# A nanobody against a Legionella winged helix-turn-helix protein

A strand tyrosine, surrounded by the nanobody's CDR1, CDR2 and framework, marks the site on the target, a winged helix-turn-helix domain-containing protein from Legionella. All structures and binding effects here are computed, not measured.

Target sequence: MKKKNSPDSLGNPPKNSQGYSNLKPNQRARILKAFKINPRLSTFTLRKMGIVSPAPRIGELREFHEIDTEWTDEADENGVMHHIALYVYYGKKSDLEGN

Starting nanobody: EVQLVESGGGLVQAGGSLRLSCAASGFTFSSDPIYWYRQAPGKEREWVAAIRPNGRTNYADSVKGRFTISRDNSKNTVYLQMNSLKPEDTAVYYCNVFRKISPSRTTDYWGQGTQVTVSS

Computed backbone of the complex, before any changes:
């Protein structure tokens, strides 16, 4: 099997299947930029930013970043209250084995 | 009636040091994570450092190795020790406390800020 997306053929990122503006790396970058401004972002806030599936993106970011999930009540655009995830950013992971 | 008051800002020459304090009244923050943020004129607010209740600390890359966040629960106060200051550290510094009030309710509090100016 061959056929992997070659970077030199289209100049696209090395990710296998896409060249679209809403690629997962771009979504992760938008989330990180937002966290640097506001350390707490709810599922609703992330969806308003175009992050359709926030939980998987947060899970990916947790590989290198410290992000907790808290639960909070927040009204949607119609005033209906929901019990939703609130993601709390603490920064890049530090080396805890460090003395 | 919950209040956060930052202090310790001022004018300092590049290479110098300052220690900021954030004192809380109206609650005790031994069980809450605490952050320092800063905002330079004309720029977006940016995260600087965080300390969790268990003592774990995290820093922005731009300040790592130069700034140290700490807390003194007996004084209900968080500190930011800033060493090797650079002109690009000039900003208003804010402390922020994120509180979980109940399993389904959270809130946060911001201080008024303290100005740090680093002359070249």
């Amino acid at each position: 099997m061959k056929k992997k997306n070659s970077p030199d053929s289209l100049g696209n990122p090395p990710k296998n299947s896409q060249g679209y503006s809403n690629l997962k790396p771009n979504q992760r970058a938008r989330i990180l930029k937002a966290f640097k401004i506001n350390p707490r972002l709810s599922t609703f806030t992330l969806r308003k930013m175009g992050i359709v599936s926030p939980a998987p993106r947060i899970g990916e970011l947790r590989e290198f970043h410290e992000i907790d999930t808290e639960w909070t009540d927040e009204a949607d655009e119609n005033g209906v209250m929901h019990h939703i995830a609130l993601y709390v950013y603490y920064g890049k992971k530090s080396d805890l084995e460090g003395n | 009636e919950v209040q956060l008051v930052e202090s310790g800002g001022g004018l300092v020459q590049a290479g110098g040091s300052l220690r900021l304090s954030c004192a809380a009244s109206g609650f005790t923050f031994s069980s809450d994570p605490i952050y320092w943020y800063r905002q330079a004129p004309g720029k977006e607010r940016e995260w600087v450092a965080a300390i969790r209740p268990n003592g774990r600390t995290n820093y922005a890359d731009s300040v790592k190795g130069r700034f140290t966040i700490s807390r003194d629960n007996s004084k209900n106060t968080v500190y930011l020790q800033m060493n090797s200051l650079k002109p690009e550290d000039t900003a208003v510094y804010y402390c922020n406390v994120f509180r979980k009030i109940s399993p389904s309710r959270t809130t946060d509090y911001w201080g008024q800020g303290t100005q740090v100016t680093v002359s070249s």

Numbering is sequential along each chain, not by antibody convention. The tyrosine is target Tyr90, and binder Pro33, Tyr35, Trp47, Arg52 and Asn58 initially rest against it. Binder Arg52 and Arg56 pair with target Glu66, binder Lys100 with target Glu70, and binder Asp108 with target Arg40. Each mutant is made from and compared with the parent, the best design so far.

## Asn96Arg/Lys100Pro/Ser104Asn

Once Asn96Arg/Lys100Pro/Ser104Asn is introduced, the predicted interaction weakens greatly. In the parent's CDR3, Asn96 hydrogen-bonds to target Arg40, Lys100 pairs with target Glu70, and Ser104 bonds backbone to backbone with target Asp73. The mutant cannot be placed reliably, but arginine may repel target Arg40, and proline cannot keep the salt bridge. The parent stays.

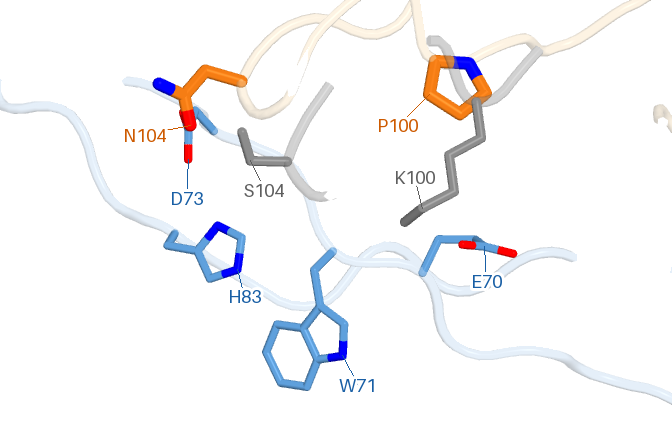
Ser104Asn and Lys100Pro laid onto the parent's pose, with old side chains gray, new ones orange, and target Glu70, Trp71, Asp73 and His83 blue. Throughout, dashed lines are the polar contacts of just the one model drawn; the discussion ignores those that don't recur across predictions.

## Tyr35Lys/Thr57Ser/Asn96Ser

The Tyr35Lys/Thr57Ser/Asn96Ser variant is predicted to bind far worse and is dropped. Tyr35 in CDR1 lies against target Pro39 and Tyr90 and bonds to the target Tyr89 backbone, while Thr57 in CDR2 has no lasting contact. No dependable pose emerges. Lysine may replace the ring poorly, and serine at binder position 96 may fall short of target Arg40.

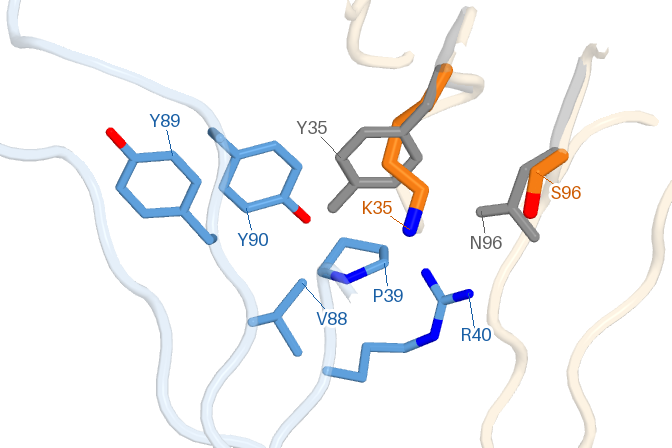
Tyr35Lys and Asn96Ser laid onto the parent's pose, with target Pro39, Arg40, Tyr89 and Tyr90.

## Lys100Tyr/Pro103Phe

For Lys100Tyr/Pro103Phe, the predicted outcome is a loss of affinity. Tyrosine removes the charge facing target Glu70. Binder Pro103 only grazes target Trp71 and His83, though its rigidity may shape CDR3. The mutant's placement is too uncertain to confirm either explanation, and the parent is kept.

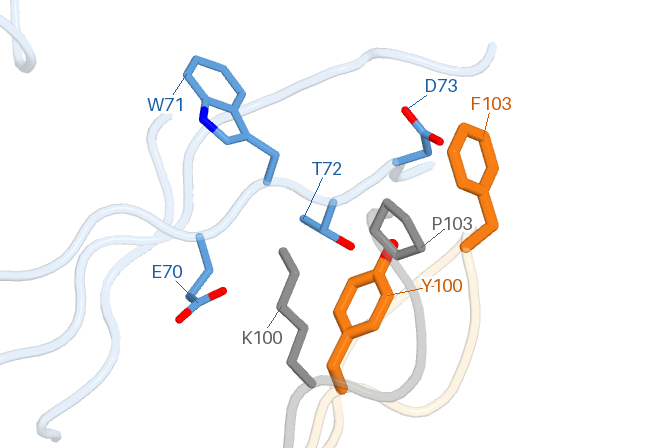
Lys100Tyr and Pro103Phe with target Glu70, Trp71, Thr72 and Asp73.

## Asn58Asp/Lys100Arg/Arg105Phe

Flag on Asn58Asp/Lys100Arg/Arg105Phe: a large predicted affinity loss. Asn58 in CDR2 hydrogen-bonds to target Glu66, which aspartate could repel. Binder position 100 stays positive, and binder Arg105 has only a glancing contact with target Thr72 to lose. With no trustworthy pose the cause remains open, and none is retained.

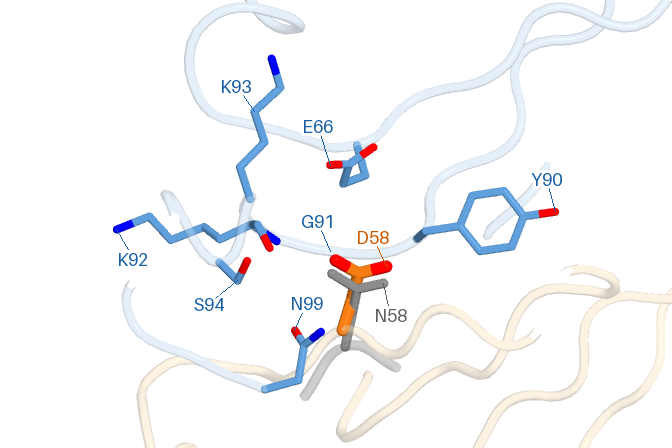
Asn58Asp with target Glu66, Tyr90, Gly91 and Lys92.

## Tyr35Arg/Thr106Gln/Asp108Ser

Once Tyr35Arg/Thr106Gln/Asp108Ser is introduced, the modelled interaction weakens. The binder gives up the ring against target Pro39 and the acid paired with target Arg40, which probably matter more than binder Thr106 brushing target Trp71, Thr72 and Leu86. The new contacts are unresolved, and the parent stands.

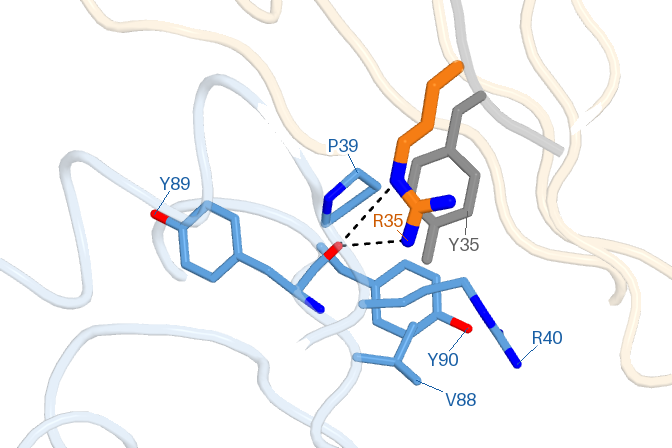
Tyr35Arg with target Pro39, Arg40, Tyr89 and Tyr90.

## Thr57Leu/Asn96Phe/Asp108Arg

The Thr57Leu/Asn96Phe/Asp108Arg variant is expected to bind worse and is set aside. Binder Thr57 has no steady partner, but binder Asn96 and Asp108 both engage target Arg40. A nonpolar ring and a like charge plausibly suit that arginine less well, although the mutant has no settled pose to show it.

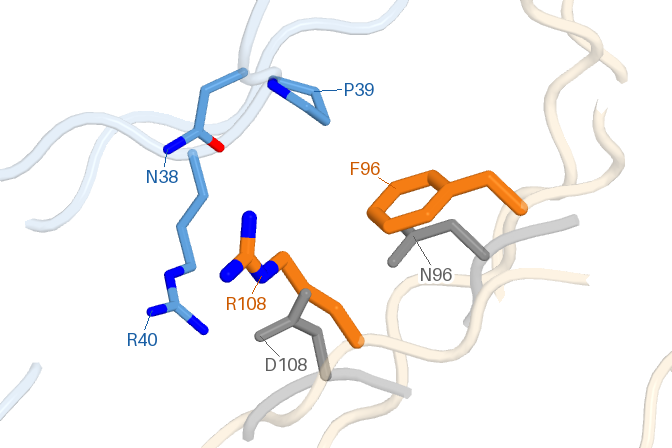
Asn96Phe and Asp108Arg with target Asn38, Pro39 and Arg40.

## Arg52Val/Lys100Tyr/Thr106His

For Arg52Val/Lys100Tyr/Thr106His, the predicted outcome is a large loss of affinity. Binder Arg52 and Lys100 form salt bridges with target Glu66 and Glu70 respectively, whereas binder Thr106 makes only light contact. Leaving these acids unpaired is a likely cost, but the mutant's geometry is uncertain. The parent stays.

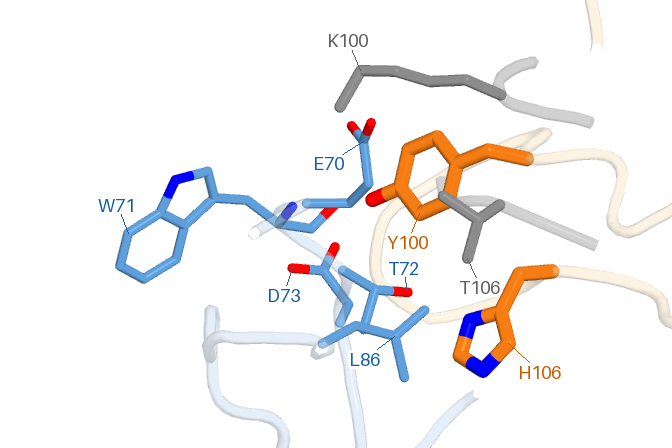
Lys100Tyr and Thr106His laid onto the parent's pose, with target Glu70, Trp71, Thr72 and Leu86.

## Pro33Val/Arg105His

Flag on Pro33Val/Arg105His: a large predicted affinity gain. Val33 in CDR1 rests on target Tyr90 as proline does. His105 in CDR3 skims target Trp71 as well as Thr72, and binder Asn58 gains packing against target Gly91. These small differences hardly explain the size of the effect; valine may fit the ring better or relax the backbone, but neither substitution is tested alone. This mutant becomes the parent.

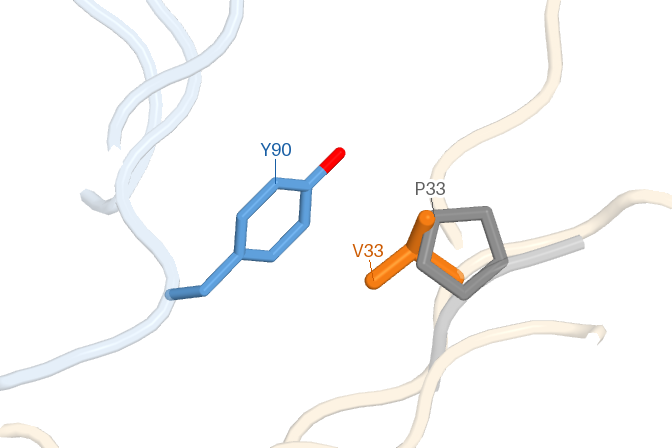
Pro33Val with target Tyr90.

## Asn58Arg/Ser104Glu

Once Asn58Arg/Ser104Glu is introduced, the predicted interaction stays about as strong. Binder residue 58 leaves target Tyr90, Gly91 and Lys92 to lie against target Tyr89 and bond to the target Phe35 backbone. The backbone bond from binder position 104 moves from target Asp73 to His83.

The nanobody shifts: its Tyr35 and Tyr37 engage target Arg40 and its Trp47 meets target Pro39, while bonds to the backbone of target Tyr89 and Lys36 disappear. The exchanges seem to cancel, and the parent is kept.

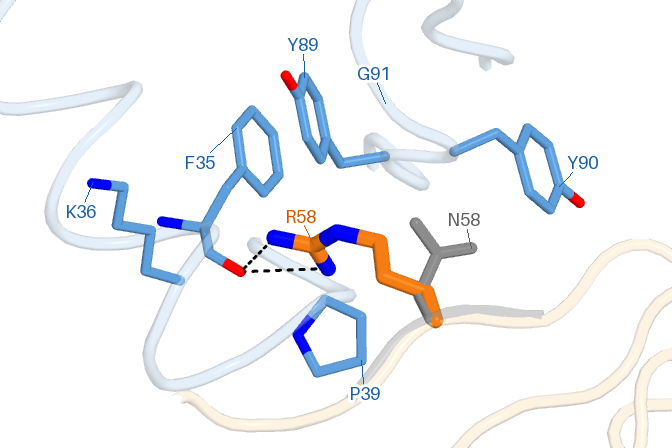
Asn58Arg with target Phe35, Tyr89 and Tyr90, the parent laid onto the new pose.

## Tyr35Val/Phe98Tyr

The Tyr35Val/Phe98Tyr variant is predicted to bind far worse and is discarded. Phe98 in CDR3 sits among target Arg40, Glu70, Leu86 and Val88, where an added hydroxyl may not fit. Valine may also be too short to cover target Pro39 as binder Tyr35 does. No reliable pose separates these possibilities.

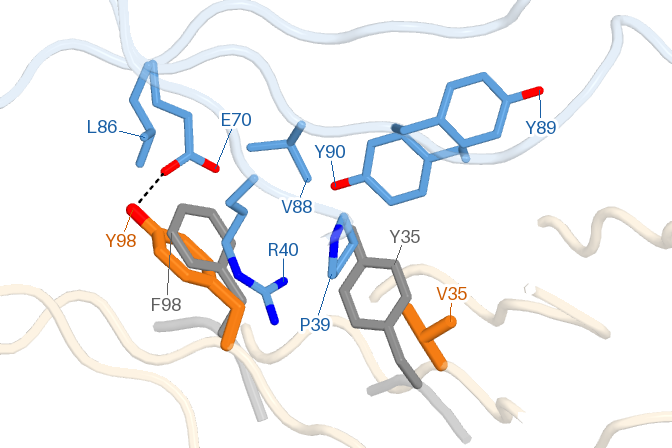
Phe98Tyr and Tyr35Val with target Pro39, Arg40, Glu70, Leu86 and Val88.

## Asn58Arg/Ser104Glu/Thr106Val

For Asn58Arg/Ser104Glu/Thr106Val, the predicted outcome is a large loss of affinity. In the current parent, Thr106 bonds to target Thr72 and touches target Leu86; valine instead meets target Glu70 and pairs backbones with target Trp71. Binder Arg58 lies along target Tyr89 to Gly91, and bonds to the backbone of target Asp73 and Tyr89 are lost.

Only Thr106Val separates this mutant from Asn58Arg/Ser104Glu, so valine appears costly in this background, perhaps because the compensating contacts with target Arg40 do not form. The parent stands.

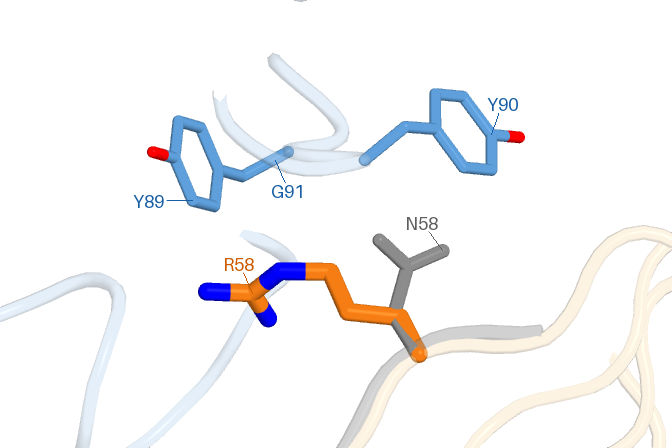
Asn58Arg with target Tyr89, Tyr90 and Gly91, the parent laid onto the new pose.

## Ile34Met/Asn58Arg/Ser104Glu

Flag on Ile34Met/Asn58Arg/Ser104Glu: little or no predicted change in affinity. Neither residue at CDR1 position 34 holds a target contact. The pose shifts much as with Asn58Arg/Ser104Glu, bringing binder Arg58 to target Phe35 and Tyr89 and binder Glu104 to target His83. Binder Arg56 also bonds to the target Leu96 backbone. Methionine appears neutral, and the parent is unchanged.

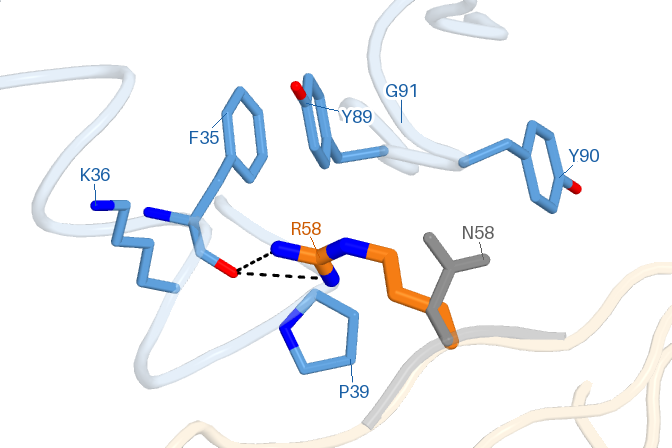
Asn58Arg with target Phe35, Pro39 and Tyr89, the parent laid onto the new pose.

## Val33Arg/Tyr35Leu/Ser104Thr

Once Val33Arg/Tyr35Leu/Ser104Thr is introduced, the computed interaction weakens sharply. Arginine may crowd target Tyr90, and leucine lacks the flat ring that meets target Pro39. Binder Ser104 bonds through its backbone, as threonine could in principle. The mutant has no clear placement to check this against and is dropped.

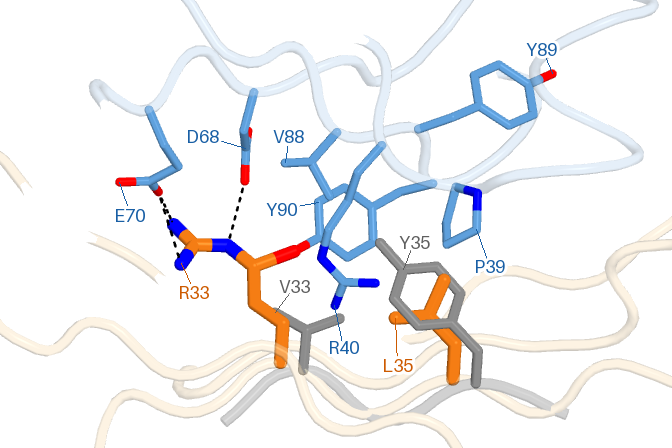
Val33Arg and Tyr35Leu with target Pro39, Arg40, Tyr89 and Tyr90.

## Phe29Ile/Val33Asp/His105Ser

The Phe29Ile/Val33Asp/His105Ser variant is predicted to bind far worse and is not kept. Binder Asp33 trades packing for a hydrogen bond to target Tyr90 and brings its negative charge near target Glu70, a plausible penalty. Binder position 29 stays off the interface, and binder Ser105 has no steady contact. New hydrogen bonds appear elsewhere, but packing against target Val88 and Gly91 goes, as does the bond to target Tyr89.

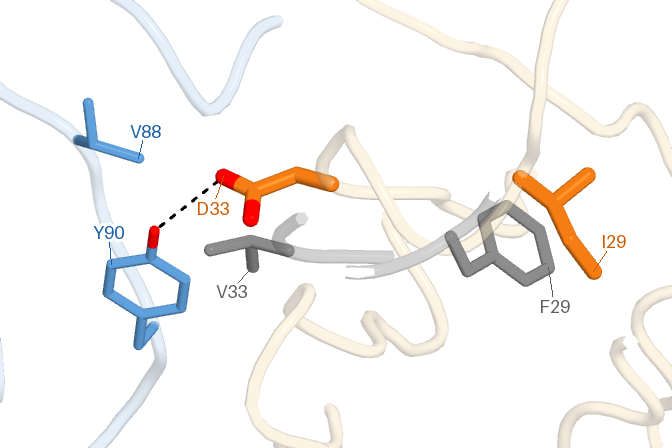
Val33Asp and Phe29Ile with target Val88 and Tyr90.

## Arg52Lys/Phe98His

For Arg52Lys/Phe98His, the predicted outcome is a large loss of affinity. Binder Lys52 keeps target Glu66 and Tyr90 and adds a salt bridge to target Asp68. Binder His98 bonds to target Glu70 but leaves target Leu86 and Val88, while other CDR3 residues lose their links to target Glu70, Thr72 and Asp73. A polar ring on a hydrophobic patch is the likelier cause, though it is not isolated. The parent stays.

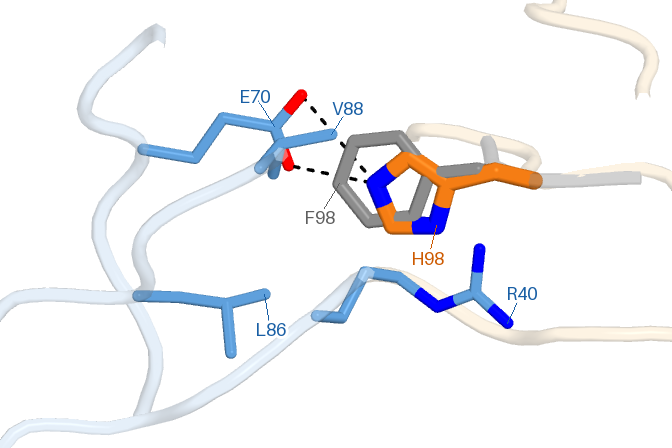
Phe98His with target Arg40, Glu70, Leu86 and Val88.

## Asn58Arg/Phe98Leu/Thr106Val

Flag on Asn58Arg/Phe98Leu/Thr106Val: a predicted affinity gain. Binder Leu98 keeps packing against target Arg40 and Leu86 but gives up target Glu70 and Val88. Binder Val106 covers that glutamate and bonds through its backbone to target Trp71 and Thr72, while binder Arg58 moves onto target Tyr89. The pose shifts as before, bringing binder Tyr35 and Tyr37 to target Arg40.

This mutant differs from Asn58Arg/Ser104Glu/Thr106Val only in having Leu98 and Ser104, so the smaller leucine, the retained serine or both may accommodate Val106. It becomes the parent.

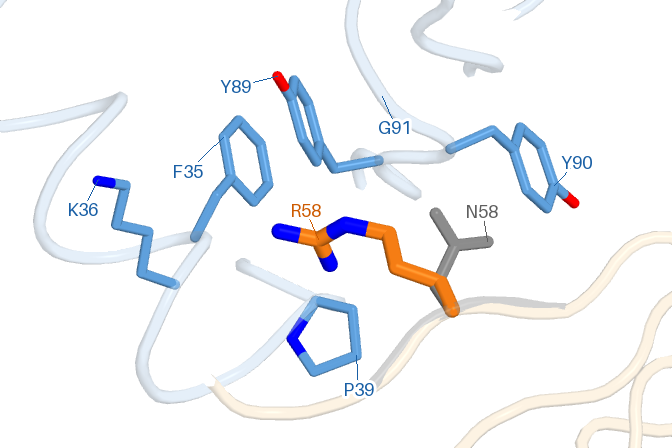
Asn58Arg with target Phe35, Pro39, Tyr89 and Tyr90, the parent laid onto the new pose.

## Phe29Val/Ser31Asp/Thr107Val

Once Phe29Val/Ser31Asp/Thr107Val is introduced, the predicted interaction strengthens. CDR1 positions 29 and 31 and CDR3 position 107 have no stable target contact before or after, so the effect is presumably indirect. Framework Tyr37 gains packing against target Asn38 and Arg40, and framework Trp47 pairs backbones with target Ile37, while binder His105 loses packing against target Asp73. All three substitutions are kept.

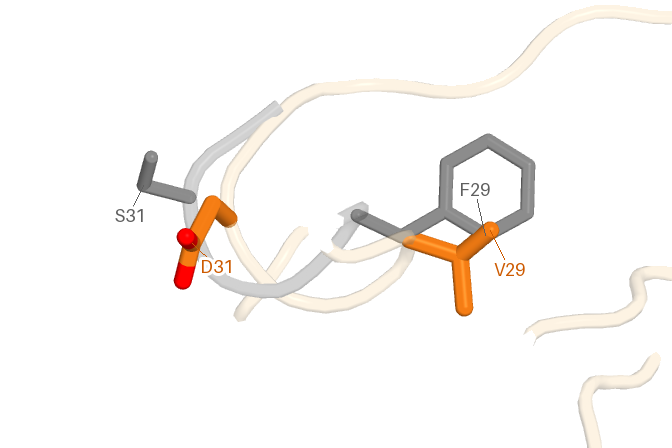
Phe29Val and Ser31Asp, with no target residue near enough to draw.

## What the predictions favor

The best design carries Phe29Val/Ser31Asp/Pro33Val/Asn58Arg/Phe98Leu/Arg105His/Thr106Val/Thr107Val. It is predicted to bind far better than the starting nanobody, with a confidently modelled interface.

Final nanobody: EVQLVESGGGLVQAGGSLRLSCAASGFTVSDDVIYWYRQAPGKEREWVAAIRPNGRTRYADSVKGRFTISRDNSKNTVYLQMNSLKPEDTAVYYCNVLRKISPSHVVDYWGQGTQVTVSS

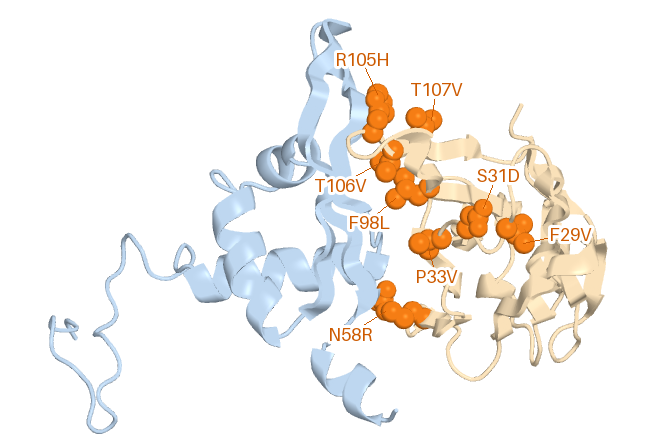
The final complex, with the target pale blue, the binder pale orange, and side chains that differ from the start as orange spheres.

The predictions favor compact hydrophobic side chains against the target's strands: binder Val33 on target Tyr90, binder Leu98 on target Leu86, and binder Val106 pairing backbones with target Trp71. Val106 depends on context, and is favored alongside binder Leu98, Ser104 and Arg58, the last lying along target Tyr89 to Gly91. The binder's aromatic Tyr35, Tyr37 and Trp47 cover target Ile37 to Arg40.

Around this packing, the favored design keeps complementary polar partners: binder Arg52 for target Glu66, binder Lys100 for target Glu70, and binder Asn96 and Asp108 for target Arg40.

On the binder, the predictions argue against charge at position 33, histidine or tyrosine at 98, aspartate at 58, and replacing Tyr35 or those polar partners. Each of these warnings comes from mutants with several substitutions, so the share due to any single position remains an inference.